The starting design is a 68-residue, three-helix minibinder set against a DUF7793 domain-containing protein from Cytophaga hutchinsonii. All structures and binding effects described here come from a prediction model, and none from laboratory measurement.

Target sequence: MSKKYESECIKFYIEEGILYGIYLAPVLTLEVAQEVVKQRLLFAAGVTYPVLADIRNIKSVTSQARAFFAKPESNTFISAGALIVNNIFLETIGNIFIYLNKPSIPSRLFRNEQDAVKWLKTFL

Starting design: MMSPDARRAYRLAERLYDLEVGAGGDPSREQVEDVVDIFYELAEVHADNPELRRRLLSYAREILEEYR

Modelled complex:
């Protein structure tokens, strides 16, 4: 039986060793970001996973939420992070930002879930 | 603290985010041209960073091909 978690803000499940986080909230505030990280840590139960974060439903992210996710503590028990976005502008901007900021874990944006899964599987 | 390059990239990201929100989905040709111009501008500002410049020019080409 596959373990799942769902709230109004996010859905978590594990498939083929990858932890999926499907963002459901349209606005990612600091409070939402804090809750998401808390619930991911509880859901992962101390196990490190490559993570697929589907952020296609997010319409906006506050500056405080962006700052919160930039902290290394927010990547605890993540071996690599793939973010799914819905257009090439978000993909290219995000990958430029990742290049400049060099986050604590391997990180990359994708428009295609299959490409993201392929990339994440290299960290298993 | 955020470096000057990261601050500039952040401001460009905000402009591109505003363009995407304003488009409500797929970008117009004018928005595509604006994004490409922003990437070219950023590539000129970072002329002394060959890897970043290559990435920016490559992304601009990908966008132009996507929306020919």
């Amino acid at each position: 039986m596959s373990k799942k978690y769902e709230s109004e803000c996010i859905k978590f499940y594990i498939e083929e060793g990858i932890l999926y986080g499907i963002y459901l909230a349209p606005v990612l505030t600091l409070e939402v970001a804090q809750e998401v990280v808390k619930q991911r840590l509880l859901f992962a139960a101390g196990v490190t996973y490559p993570v697929l974060a589907d952020i296609r439903n997010i319409k906006s992210v506050t500056s405080q939420a962006r700052a919160f996710f930039a902290k290394p503590e927010s990547n605890t028990f993540i071996s690599a992070g793939a973010l799914i976005v819905n257009n090439i502008f978000l993909e290219t901007i995000g990958n430029i930002f990742i290049y400049l900021n060099k986050p604590s874990i391997p990180s990359r944006l994708f428009r295609n879930e299959q490409d993201a899964v392929k990339w994440l599987k290299t960290f298993l | 603290m955020m470096s000057p390059d990261a601050r500039r990239a952040y401001r460009l990201a905000e402009r591109l985010y505003d363009l995407e929100v304003g488009a409500g989905g797929d970008p117009s040709r004018e928005q595509v041209e604006d994004v490409v111009d922003i990437f070219y501008e950023l590539a000129e500002v970072h002329a002394d960073n060959p890897e970043l410049r290559r990435r920016l020019l490559s992304y601009a080409r990908e966008i132009l091909e996507e929306y020919r």

The binder lies along a largely hydrophobic helical stretch of the target. Its first helix meets target Asn87, Ile93 and Phe97, while the following loop and second helix cover target Phe89, Thr92, Ile93 and Ile96. The third helix runs from target Tyr99 to Ile88 and forms a salt bridge with target Arg111. Every mutation below is in the binder and is made on the working design, the best one so far.

## Mutant 1

Asp5Glu + Glu14Asp + Glu51Trp changes two first-helix residues with no steady target contact, and a glutamate resting on target Tyr99. For binding to the target, the set is predicted to be detrimental. The mutant cannot be placed with confidence, so there is no evidence that tryptophan makes the aromatic stack it could in principle offer.

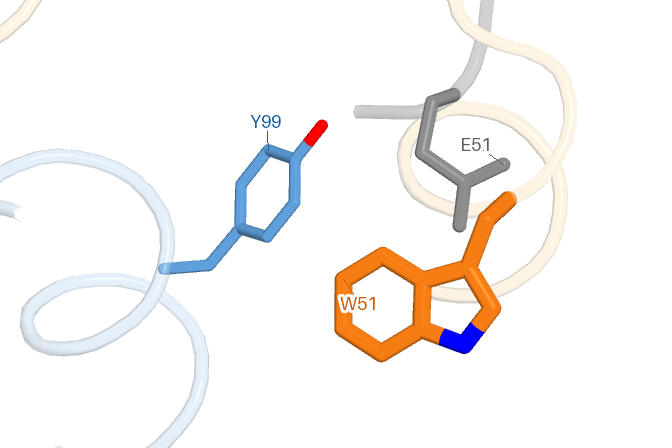
Glu51Trp beside target Tyr99, with the old side chain in gray, the new one in orange and target residues in blue. Throughout, dashed lines are the polar contacts of just the one model drawn; the text goes by what most predictions agree on, which may be fewer bonds.

## Mutant 2

Glu20Asn + Glu51Leu + Ile63Met alters a hydrogen bond partner of target Asn87, a contact with target Tyr99, and an isoleucine against target Ile88 and Phe89. My guess, following the prediction, is that it weakens binding. No reliable pose emerges, though the shorter asparagine may struggle to reach the glutamate's partner.

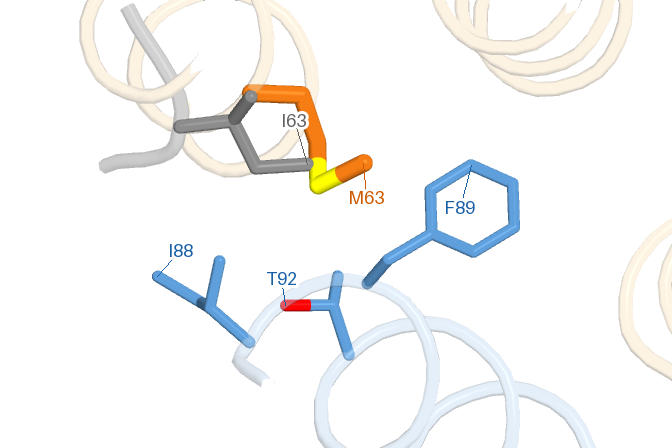
Ile63Met near target Ile88, Phe89 and Thr92.

## Mutant 3

In Leu16Glu + Glu51His + Glu62Leu, the old residues respectively lean on target Ile93, lie against Tyr99 and graze Ile88. Grafting these mutations onto the working design is predicted to loosen its grip. The placement is uncertain, but putting a charge against the target's isoleucine is a plausible cost.

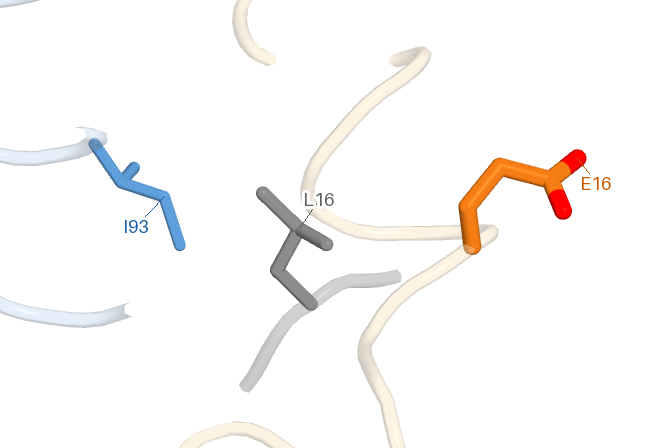
Leu16Glu near target Ile93, with the mutant overlaid on the earlier pose.

## Mutant 4

Pro27Leu + Leu52Phe + Arg55Trp replaces a loop proline on target Phe89 and two third-helix residues on target Tyr99. It makes predicted binding weaker. The model settles on no clear arrangement; two larger rings might crowd the tyrosine, or the loop might miss proline's rigidity.

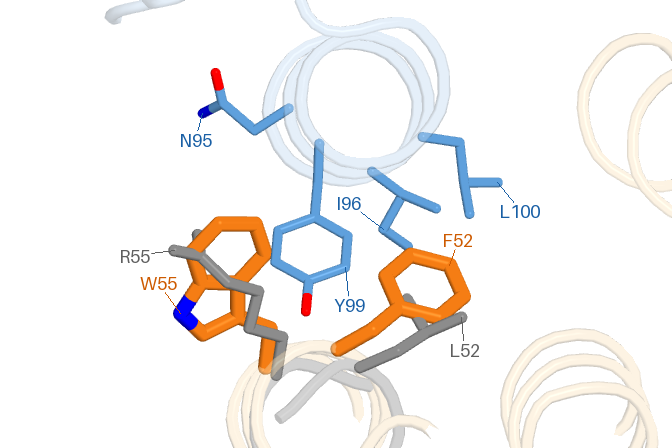
Leu52Phe + Arg55Trp overlaid on the earlier pose, near target Asn95, Ile96, Tyr99 and Leu100.

## Mutant 5

Val32Leu + Leu42Met + Leu52Lys changes a valine that brushes target Phe89, a leucine with no steady target contact, and the leucine on target Tyr99. The combination is computed to be detrimental to binding. Without a dependable pose, the charge introduced at a hydrophobic contact is only a suspect.

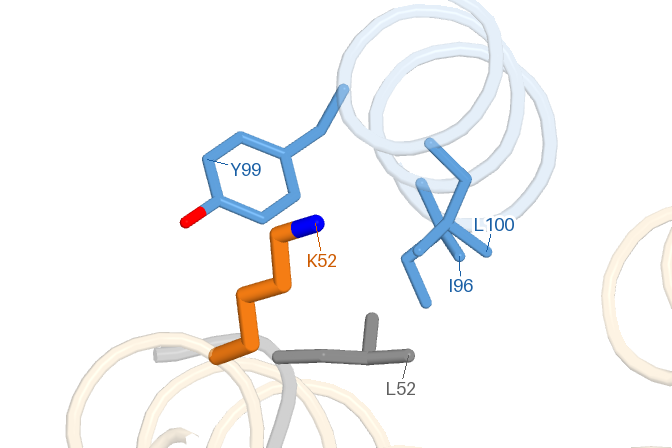
Leu52Lys near target Ile96, Tyr99 and Leu100.

## Mutant 6

Tyr10Phe + Leu16Ile + Glu66Asp makes conservative swaps at residues touching target Phe97, Ile93 and Arg111, respectively. I expect from the model that it weakens binding. The pose is unresolved, but aspartate's shorter reach could strain the salt bridge, and isoleucine suits a helix less well than leucine.

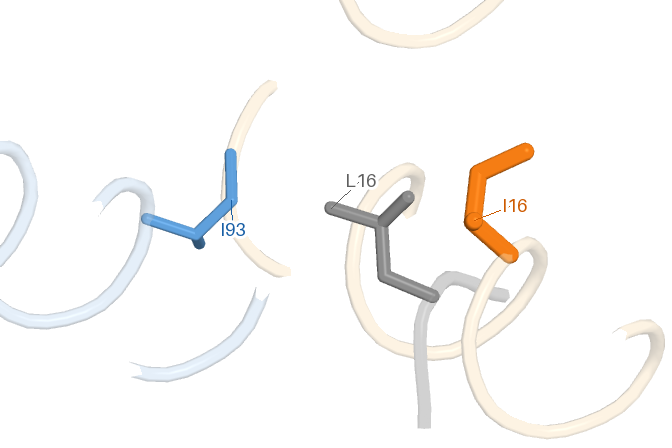
Leu16Ile beside target Ile93.

## Mutant 7

Arg55Ala + Glu66Gln removes a long side chain from target Tyr99 and neutralizes the partner of target Arg111. On the working design, the pair loosens the predicted grip considerably. No trustworthy pose results. Giving up packing and a salt bridge at opposite ends of the third helix may explain the drop.

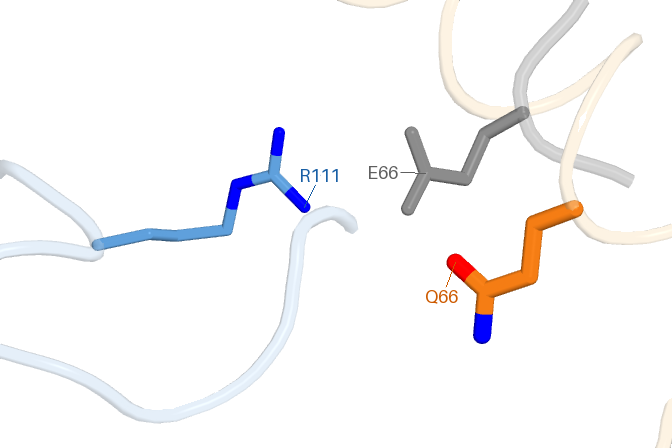
Glu66Gln beside target Arg111.

## Mutant 8

Arg55His + Glu66Ala revisits the same contacts with target Tyr99 and Arg111. It makes modelled binding weaker, though less severely than the previous pair, and again the placement is uncertain. Histidine might preserve some packing that alanine cannot, but both positions differ between these mutants.

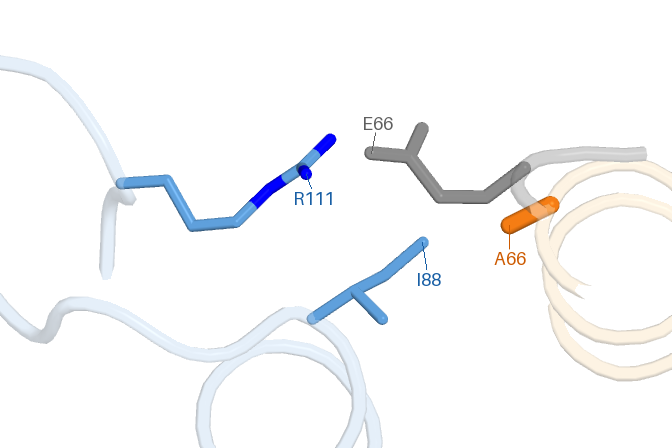
Glu66Ala near target Ile88 and Arg111.

## Mutant 9

Glu20Phe + Gly24Ile replaces the glutamate hydrogen-bonded to target Asn87 and a loop glycine with no steady target contact. For binding, the pair is predicted to be strongly beneficial, and it becomes the working design.

The pose shifts. Binder Phe20 nestles among target Leu90, Ile93, Gly94 and Leu109, while binder Ile24 reaches the target loop at Ile58, Ser60 and Val61. Binder Leu16 gains target Ile96, binder Tyr17 gains target Phe97, and binder Asp18 forms a salt bridge with target Arg66. The third helix loses its bridge to target Arg111, and binder Ile63 leaves target Ile88.

Burying more hydrophobic surface probably outweighs these losses, with the target's glycine leaving room for a ring. Neither mutation is tested alone, so they share the credit.

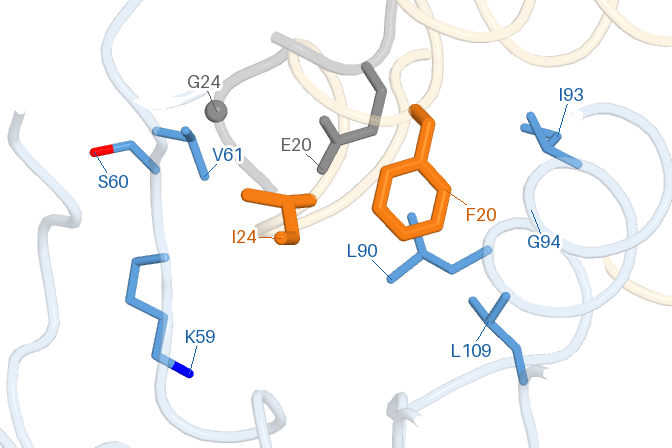
Glu20Phe + Gly24Ile, with the old binder overlaid on the new pose, near target Lys59, Ser60, Val61, Leu90, Ile93, Gly94 and Leu109.

## Mutant 10

The mutations are Glu14Trp + Tyr17Leu + Leu56Phe. Binder Glu14 has no steady target contact, and binder Leu56 sits on target Ile96. Binder Tyr17 lies against target Arg66 and Phe97 and hydrogen-bonds to that arginine's backbone. My reading of the prediction is that the set greatly strengthens binding, so all three carry forward.

Binder Trp14 now meets target Phe97. The new leucine keeps both of the tyrosine's packing partners without the hydrogen bond, and binder Phe56 stays on target Ile96. Binder Phe20 adds target Ile55, while binder Asn49 loses its hydrogen bond to target Tyr99. Fuller coverage of the target's phenylalanine may be what compensates.

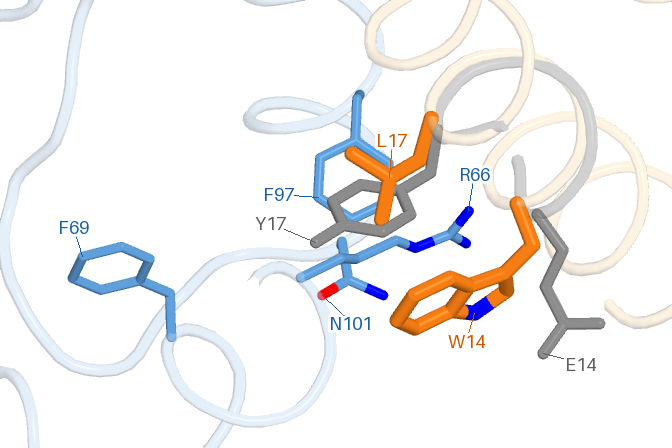
Tyr17Leu + Glu14Trp near target Arg66, Phe69, Phe97 and Asn101.

## Mutant 11

Ala13Met + Asp18Gln + Ile24Leu changes an alanine on target Leu100, the salt bridge partner of target Arg66, and the isoleucine on target loop residues 58 to 61. Grafting them in is predicted to loosen the grip sharply.

The methionine adds target Phe97 and Asn101, and the leucine adds target Leu90, but the glutamine finds no steady partner. Binder Leu17 also leaves target Arg66, and binder Phe20 leaves target Ile55. The extra packing apparently cannot repay the lost charge pair and these neighboring contacts.

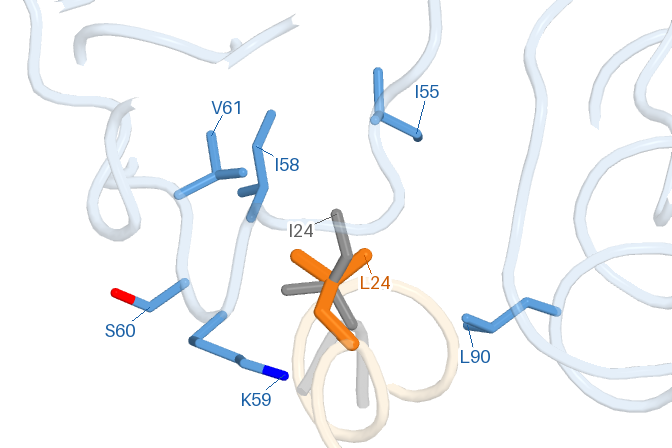
Ile24Leu near target Ile55, Ile58, Lys59, Ser60, Val61 and Leu90.

## Mutant 12

In Gln31Asn + Leu42Glu + Tyr59Phe, the glutamine skims target Phe89, the leucine now rests on target Leu100, and the tyrosine covers target Thr92 and Ile96. The set makes predicted binding much weaker.

The pose moves. The asparagine still skims its partner, the glutamate has no steady contact, and the phenylalanine keeps only target Ile96. Binder Ala13 gains target Phe97, but binder Phe20 and Phe56 lose target Ile55 and Ile96, respectively. A charge beside the target's leucine is a likely contributor.

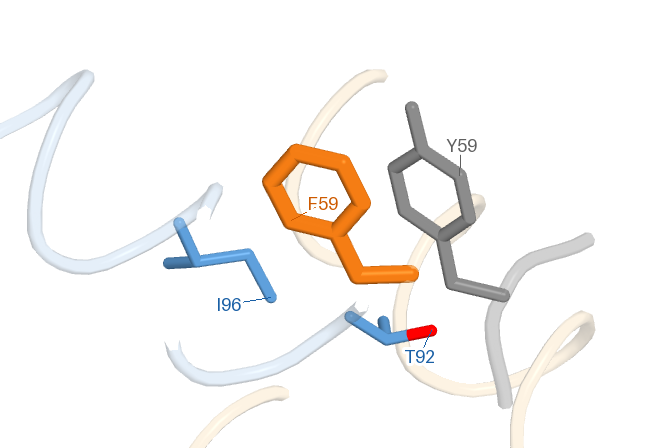
Tyr59Phe near target Thr92 and Ile96.

## Mutant 13

Val35Leu + Glu62Lys + Glu66Lys enlarges a valine on target Phe89 and Ile93 and reverses the charge of two glutamates on target Ile88. For binding, this is predicted to be highly detrimental.

The leucine keeps both partners, but binder Lys62 disengages and Lys66 only grazes target Ile88. Binder Ala13 and Leu19 gain contacts, while binder Phe39 loses target Ile93. Crowding by the leucine, or repulsion between the lysines and nearby target Arg111, could be responsible.

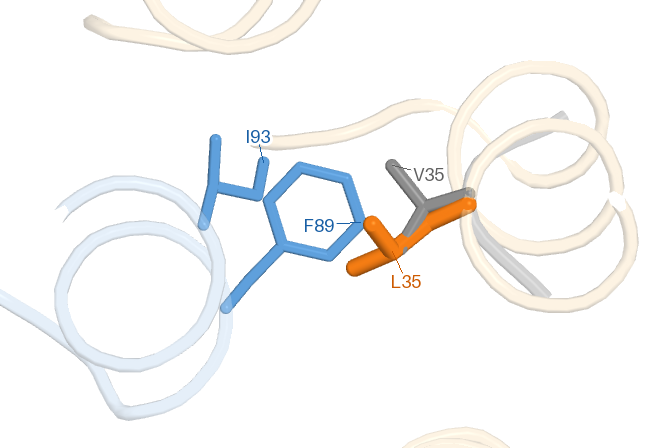
Val35Leu against target Phe89 and Ile93.

## Mutant 14

Leu17Ile + Phe20Lys + Leu42Met alters the leucine on target Arg66 and Phe97, the ring in the pocket around target Gly94, and the leucine on target Leu100. Going by the model, my guess is that it greatly weakens binding. No confident placement survives, plausibly because lysine brings a charge to a hydrophobic pocket.

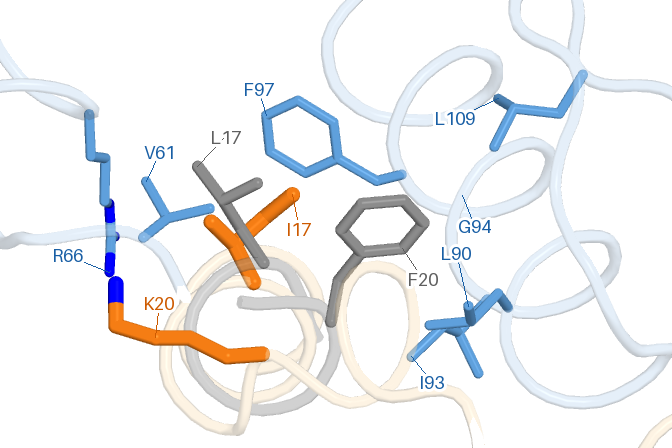
Phe20Lys + Leu17Ile overlaid on the earlier pose, near target Val61, Arg66, Leu90, Ile93, Gly94, Phe97 and Leu109.

## Mutant 15

Ala13Pro + Leu19Pro + Tyr67Leu replaces an alanine on target Leu100, a leucine lightly touching target Phe89 and Ile93, and a tyrosine on target Phe89. Adding these to the working design badly loosens its computed grip, and the pose becomes unreliable. Proline cannot donate a backbone hydrogen bond, so two of them probably disrupt the first helix.

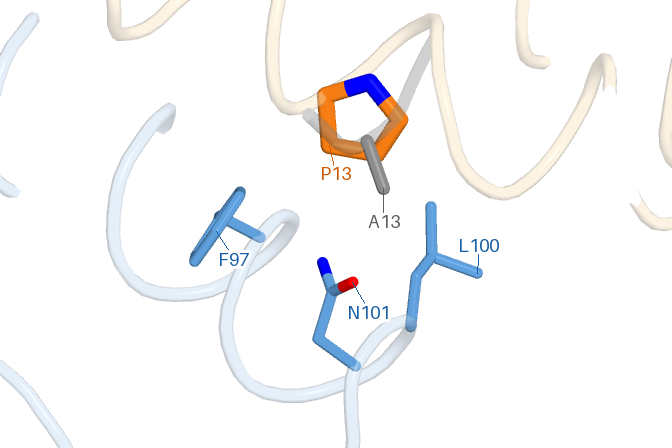
Ala13Pro near target Phe97, Leu100 and Asn101.

## Mutant 16

Tyr59Phe + Glu66Asp removes the hydroxyl from the ring on target Thr92 and Ile96 and shortens the acid on target Ile88. It makes predicted binding weaker. Both new residues keep the same partners, so the contacts do not explain the decline. They do suggest that Tyr59Phe alone does not account for the loss of target Thr92 in mutant 12.

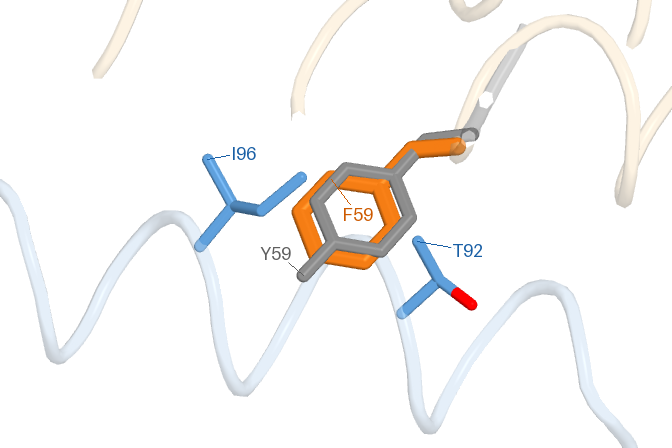
Tyr59Phe against target Thr92 and Ile96.

## Mutant 17

Ala13Phe + Phe20Asn + Ile24Trp changes the residues on target Leu100, in the pocket around target Gly94, and on target loop residues 58 to 61. The predicted effect on binding is severely detrimental. With no dependable pose, I can only infer that asparagine underfills the pocket or that the two large rings fit poorly.

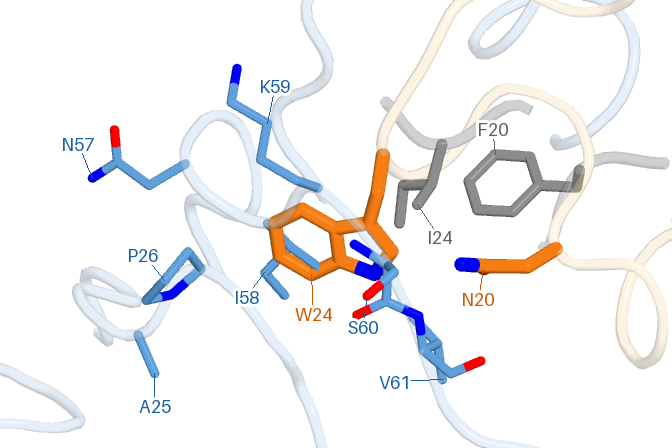
Phe20Asn + Ile24Trp overlaid on the earlier pose, near target Ala25, Pro26 and the loop from Asn57 to Val61.

## Mutant 18

In Val35Ala + Phe39Leu + Arg55Lys, the valine touches target Phe89 and Ile93, the phenylalanine covers target Thr92, Ile93 and Ile96, and the arginine no longer has a steady target contact. My expectation from the model is that the set strengthens binding, and it is kept.

The alanine retains only target Phe89, the leucine just brushes target Ile96, and the lysine stays clear. Binder Ile63 gains target Thr92. Smaller side chains on the second helix may let its neighbors settle better, although the contacts alone do not establish this.

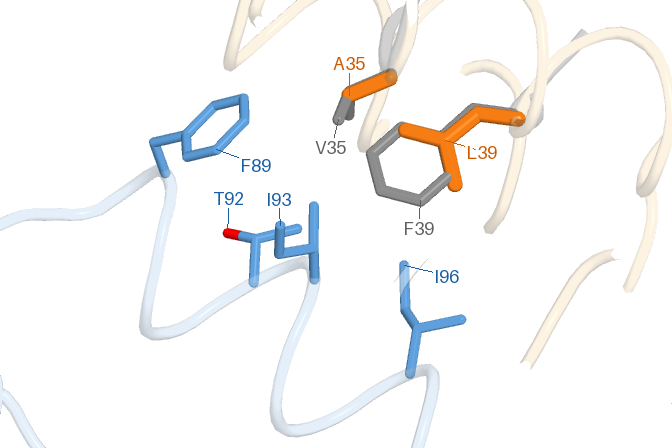
Val35Ala + Phe39Leu near target Phe89, Thr92, Ile93 and Ile96.

## The resulting design

The best design overall is mutant 18, which carries Glu14Trp + Tyr17Leu + Glu20Phe + Gly24Ile + Val35Ala + Phe39Leu + Arg55Lys + Leu56Phe. It is predicted to bind far better than the starting design, with a confidently modelled interface.

Final design: MMSPDARRAYRLAWRLLDLFVGAIGDPSREQVEDAVDILYELAEVHADNPELRRKFLSYAREILEEYR

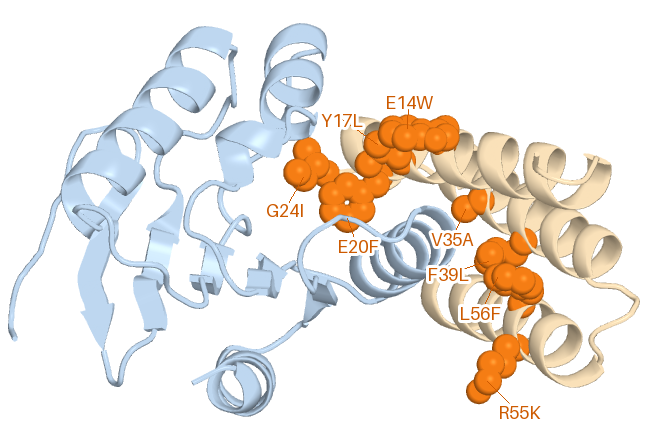
The whole final complex, with the target in pale blue, the binder in pale orange and side chains that differ from the start as orange spheres.

## What the target favors

The predictions favor a hydrophobic first helix and loop. Phenylalanine at binder position 20 fills the pocket of target Ile55, Val85, Leu90, Ile93, Gly94 and Leu109, and isoleucine at binder position 24 covers target residues 58 to 61. Binder Trp14 and Leu17 share target Phe97, binder Leu16 spans target Ile93 and Ile96, and binder Asp18 supplies an acid for target Arg66.

On the second helix, the predictions favor modest side chains at positions 35 and 39, with Leu42 joining binder Ala13 on target Leu100. The third helix contributes Leu52 on target Tyr99, aromatic rings at 56 and 59 on target Ile96, Ile63 and Tyr67 on target Phe89, and glutamates at 62 and 66 beside target Ile88.

Disfavored mutants include those with a charged or polar residue at binder position 20, charges at 16, 42 or 52, a neutral residue at 18, lysines at 62 and 66, or prolines in the first helix. Because every mutation is tested in combination, these preferences are inferences from groups of changes.